The target was the bacterial CRISPR-associated endoribonuclease Cas2: MLLISYDISDTKLRTRFAKFLKKFGERLQYSVFEIRNSERVLINIETQIKQYFEKKFSQNDSIIIFHMSAHCKITRYGFAKNQETDLLIL

The starting design was a 91-residue minibinder: SKSMDLSDLSPETRRAVLRQIYLIALGIEPGTPPETRRRAKKKFKKMVADDMSPEEMAEVEEVLAEMSDEEDGESEEDQRIFRKFLARAAQ

The two are predicted to dock like this:
Amino acid sequence: MLLISYDISDTKLRTRFAKFLKKFGERLQYSVFEIRNSERVLINIETQIKQYFEKKFSQNDSIIIFHMSAHCKITRYGFAKNQETDLLIL
Amino acid sequence: SKSMDLSDLSPETRRAVLRQIYLIALGIEPGTPPETRRRAKKKFKKMVADDMSPEEMAEVEEVLAEMSDEEDGESEEDQRIFRKFLARAAQ
């Protein structure tokens, strides 16, 4: 399973990202999605982040991918300014 | 993009980070009723079960058991550990 958390300030961009993630998984809560751990799905998601979404980020925007396996890996796109605080203040 | 693997953390630090990740995944806020917390945990276990080995599921059960249903379970120490871990992942 992949857990994807995002903090995107622009409403249109945030809505577009949520709509994109709905193709691959379920919303768990505001700005958090559960995604099937598939290599093809992950490549698709990371390609769209790098080529489209990340290029449109404001200074405080970020996307974090939690790889929820035994080796647990975390990948961050964007900026880390207040990300930890924002994630904890749900 | 920057990546960090949890396998390099001490068992205590890994567990603190996992508790924080599970709080995010469960959507549990301060004041959430105990029954709502239990239902969220049950739903989360069902969502992850298909993608996990028996060993990974055993860890999920242990982490969830450490998260109280009867009290607000946000630990300031866990939050500090998690912020530090995320800051390392950003570098």

The site of interest on Cas2 comprised strands bearing L3, V32, I64, F66 and K73 to Y77, together with M1 and the loops at M68 to C72 and G78 to A80. All structures and binding effects described here were predicted, and none were measured. Each design was made from, and compared with, the best one so far, called the template.

The first design carried R83F, in the binder's fourth helix. The starting binder could not be placed reliably on Cas2, so R83 had no known partner. The mutation ranked worse. Placement remained uncertain, leaving no contacts to explain the result.

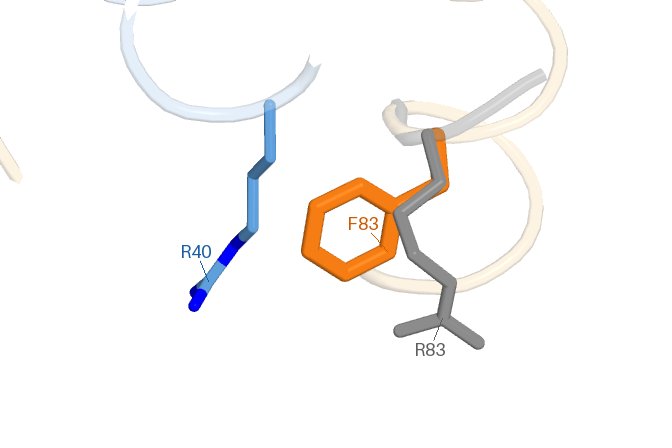
R83F near target R40, with the starting binder overlaid on the variant's pose; close-ups show the old side chain gray, the new one orange and target residues blue. Here and below, any dashes link polar atoms that lie close in one sampled model; a bond that most other predictions lack is treated as absent in the text.

L6I changed the branching of a loop leucine whose contacts were likewise unknown. It scored about level with the template and still had no dependable binding mode.

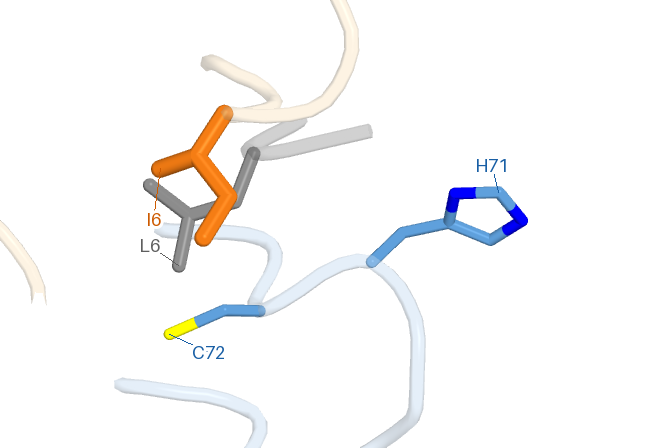
L6I with target H71 and C72.

Q20D put a negative charge in the first helix, again at a position without an assignable partner. This was a predicted loss. The pose stayed unresolved, though aspartate's poor helix propensity may have contributed.

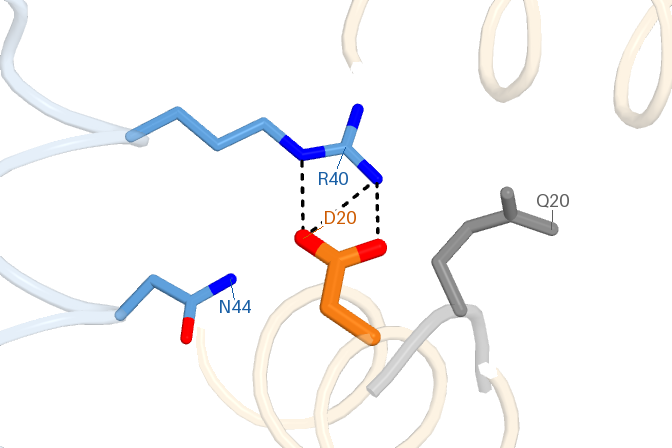
Q20D near target R40 and N44, with the starting binder overlaid on the variant's pose.

A89L enlarged an alanine in the fourth helix that had no established contact. The mutation was expected to enhance affinity greatly, and the design became the template. The binder now adopted a defined pose, with L89 against target I74 and R76. Leucine probably reached a nonpolar patch, formed by the isoleucine and the arginine's hydrocarbon stem, that alanine was too short to cover.

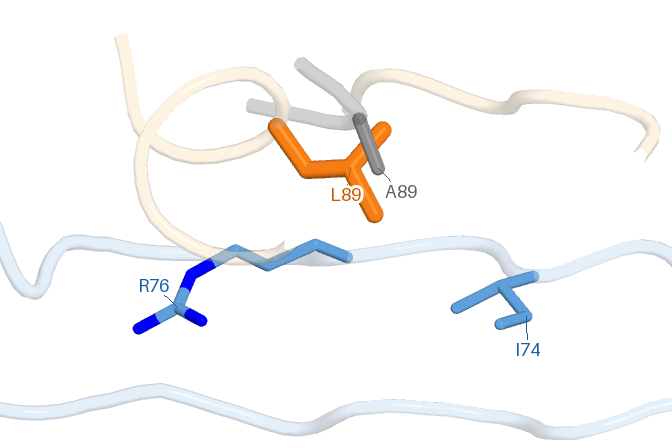
A89L with target I74 and R76.

K2E reversed a charge in the binder's N-terminal strand, where K2 hydrogen-bonded backbone to backbone with target R76. The design scored below the template. That bond survived, but binder I24 lost contact with target L3, and binder A90 with target A80. A nearby arginine did not make glutamate favorable, perhaps because the lysine helped seat the binder as a whole.

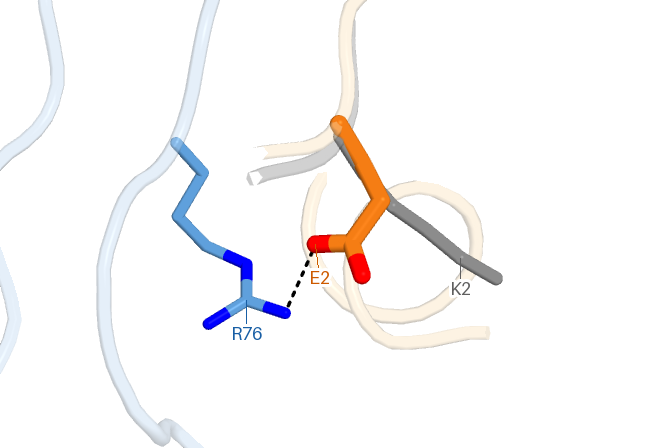
K2E with target R76.

L89F placed an aromatic ring where leucine lay against target I74 and R76. It was inferior by the score. Phenylalanine kept both partners, but packing was lost between binder S3, L86 and A90 and target T75, I64 and A80, respectively. The bulkier ring may have pushed its neighbors off the surface.

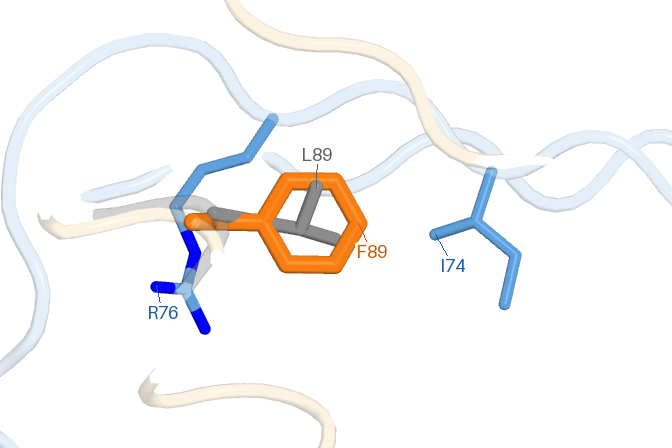
L89F with target I74 and R76.

S3N altered a strand serine that both touched and hydrogen-bonded to target T75. The mutation was expected to reduce affinity. Asparagine made the same kinds of contact, so the cause was unclear, although it is generally less suited to strands.

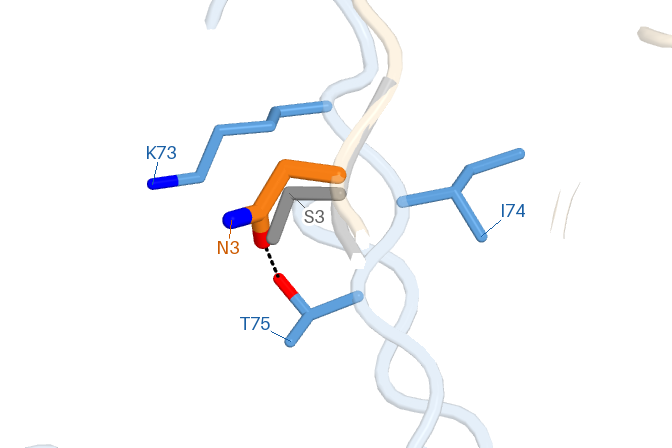
S3N with target K73, I74 and T75.

G27N added a side chain to a loop glycine that only grazed target Q29. A large predicted loss followed, and the binder could no longer be placed with confidence. Glycine may have allowed a backbone turn, or a close approach to Cas2, that a side chain obstructed.

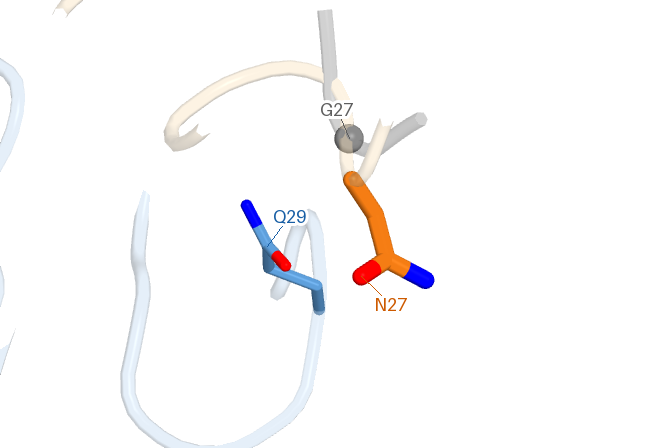
G27N near target Q29, with the variant overlaid on the template's pose.

In L18I, the residue replaced was a first-helix leucine in marginal contact with target C72. This design ranked far worse and lost its defined pose. So light a contact hardly accounted for that; isoleucine, which branches next to the backbone, may have disturbed the binder's own helix packing.

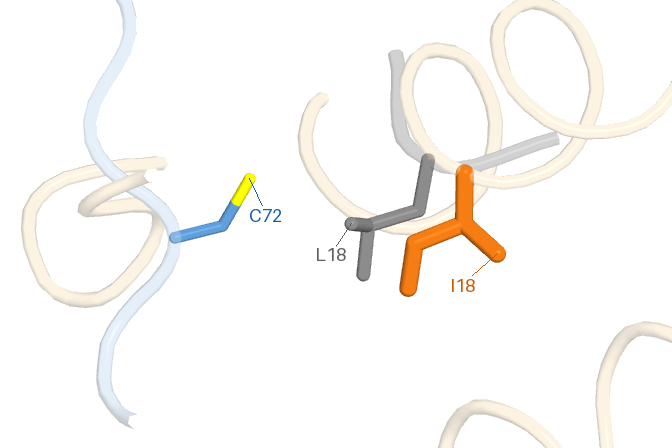
L18I near target C72, with the variant overlaid on the template's pose.

K2Y returned to the lysine whose backbone paired with target R76. Tyrosine scored below it. The backbone bond again persisted, while binder S3 no longer nestled against target T75. Both replacements had removed a flexible, positive side chain and loosened contacts elsewhere, suggesting that position 2 contributed more than its backbone.

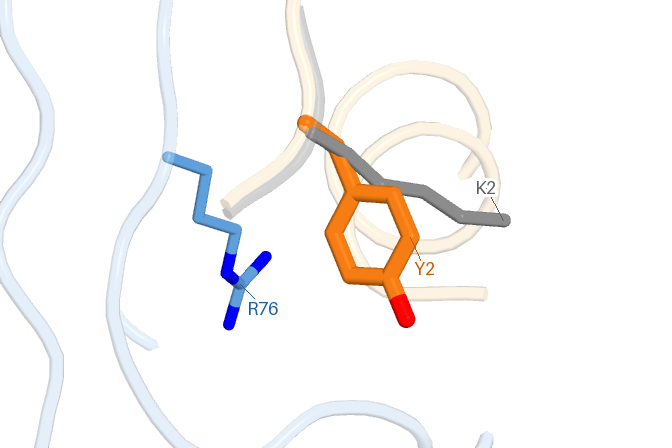
K2Y with target R76.

L89I substituted an isomer for the leucine covering target I74 and R76. The result was a predicted loss, although isoleucine touched the same residues. Taken with alanine and phenylalanine, this suggested that the position favored leucine's particular reach and shape, and perhaps its ease in a helix.

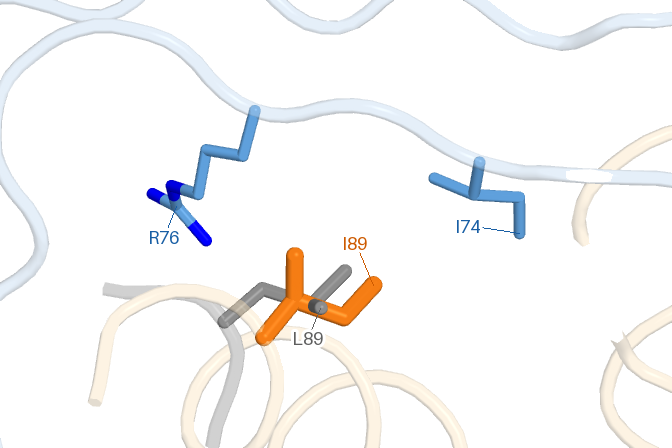
L89I with target I74 and R76.

E56D shortened a third-helix glutamate that rested on target A70 and hydrogen-bonded to its backbone. The design scored far above the template and replaced it, carrying A89L forward. D56 still touched A70 but lacked the hydrogen bond, while binder Q91 gained contact with target F79. The shorter side chain may have let the binder settle more favorably, though these contacts did not fully explain so large a change.

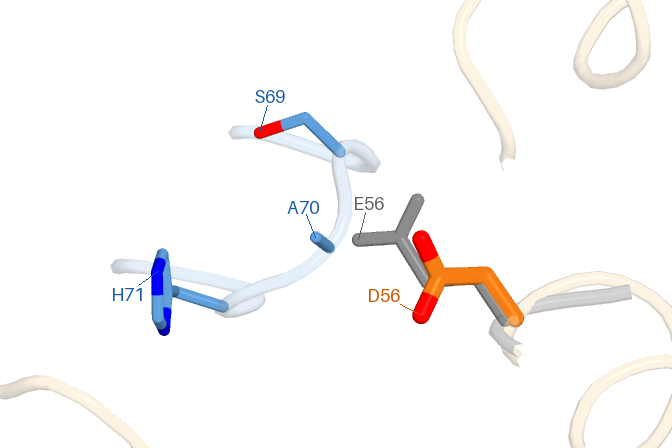
E56D with target S69, A70 and H71.

D5S removed the charge from a strand aspartate lying against target H71. It was expected to reduce affinity sharply. Serine merely brushed H71, C72 and K73, and the binder shifted: its L18, I21 and Y22 lost their packing with target C72, I74 and M68, respectively. Aspartate had probably helped position the strand and, through it, the first helix.

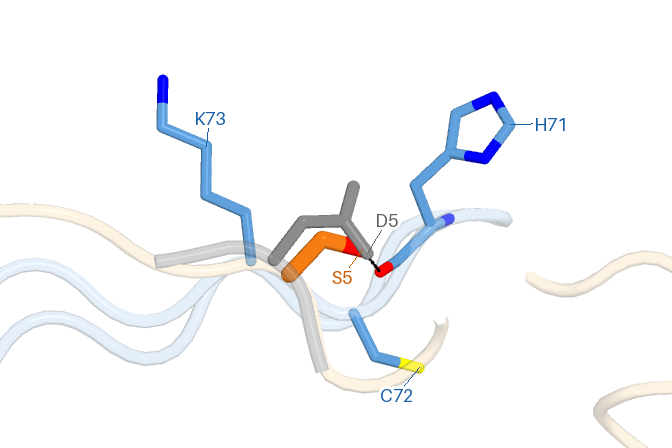
D5S with target H71, C72 and K73.

S53A took the hydroxyl from a loop serine with no persistent target contact. The design was far inferior by the score. Alanine did not engage Cas2 either, so the interface offered no explanation. A serine just ahead of a helix often caps it, and S53 may have done so for the third helix.

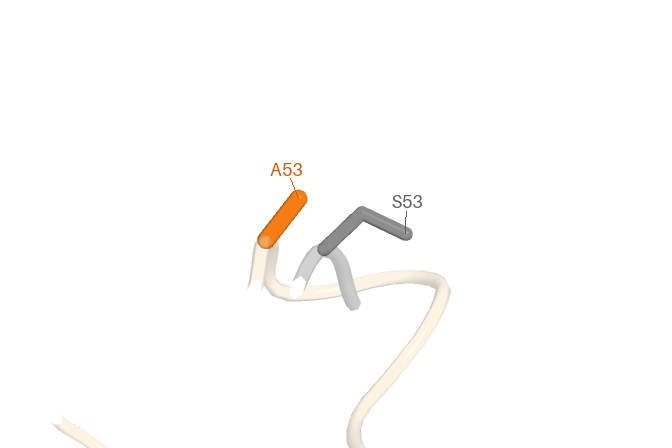
S53A, with no target residue close enough to be drawn.

M4I changed the strand methionine whose backbone was hydrogen-bonded to that of target I74. It ranked far worse. The bond remained, but the contact between binder Q91 and target F79 disappeared. Although isoleucine usually suits strands, its rigid branch may have fitted less well here than methionine's flexible chain.

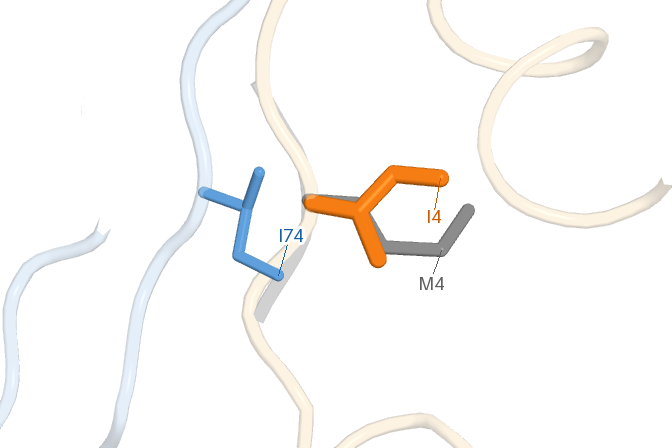
M4I with target I74.

D51L made a loop position nonpolar where aspartate had hydrogen-bonded to the backbone of target M1. The predicted loss was large, and no reliable pose remained. Leucine's side chain cannot accept a hydrogen bond, so the mutation probably removed a polar anchor at the target's N-terminus.

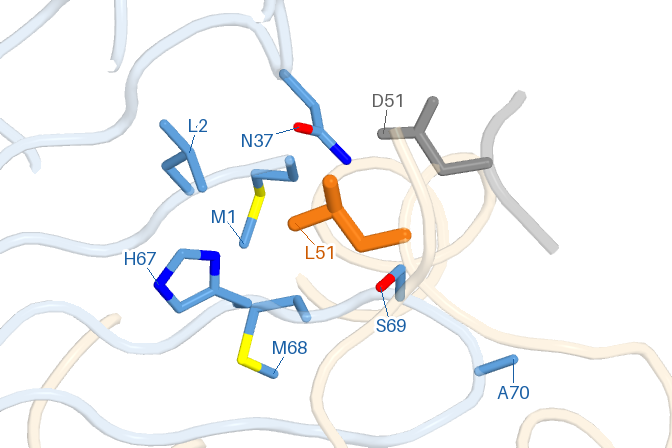
D51L near target M1, N37 and H67 to A70, with the variant overlaid on the template's pose.

G27K introduced a long, positive side chain at the glycine that skimmed target Q29. The design scored far below the template, and its placement became uncertain. That asparagine and lysine behaved alike pointed to a need for glycine's small size or backbone freedom.

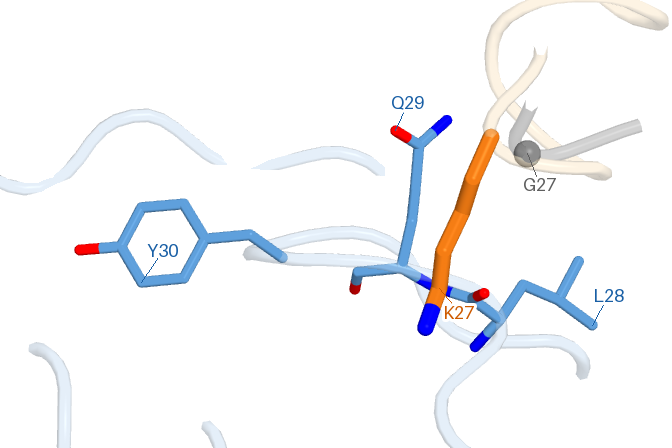
G27K near target L28, Q29 and Y30, with the variant overlaid on the template's pose.

The best design overall combined A89L and E56D. It ranked far better than the start and had a confidently predicted interface: SKSMDLSDLSPETRRAVLRQIYLIALGIEPGTPPETRRRAKKKFKKMVADDMSPEDMAEVEEVLAEMSDEEDGESEEDQRIFRKFLARLAQ

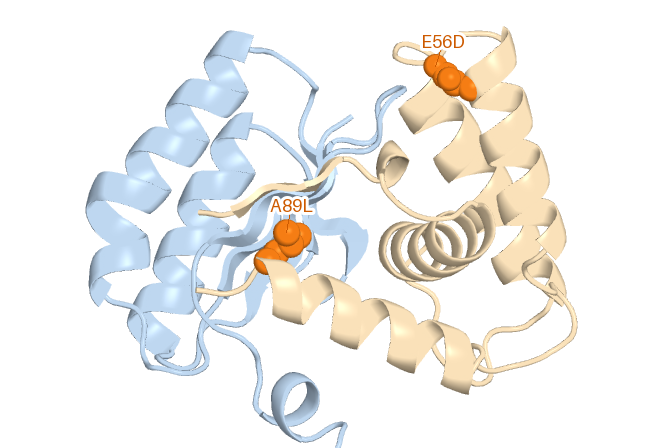
The final complex, with Cas2 pale blue, the binder pale orange and the side chains that differ from the start as orange spheres.

For this target, the predictions favored a binder strand paired with the Cas2 strand at I74 to R76. Binder K2 and M4 supplied backbone hydrogen bonds, S3 bonded to target T75, and D5 met target H71. Each of these outperformed the replacements tried, even where its hydrogen bond survived the change.

Around that strand, the modelled interface relied on nonpolar side chains. Binder L6, I21, F85 and L89 gathered on target I74; I21, Y22, F44 and F82 covered target F66 and M68; and I24 and A25 met target L3. Most were not varied, but at position 89 leucine was preferred to smaller, aromatic and beta-branched alternatives. At the edges, the predictions favored aspartate at binder 51, bonded to target M1, and aspartate over glutamate at 56, beside target A70.

They disfavored adding a side chain at binder G27, putting isoleucine at 4 or 18, and removing the hydroxyl of S53. Little or no contact with Cas2 did not make a position safe to mutate.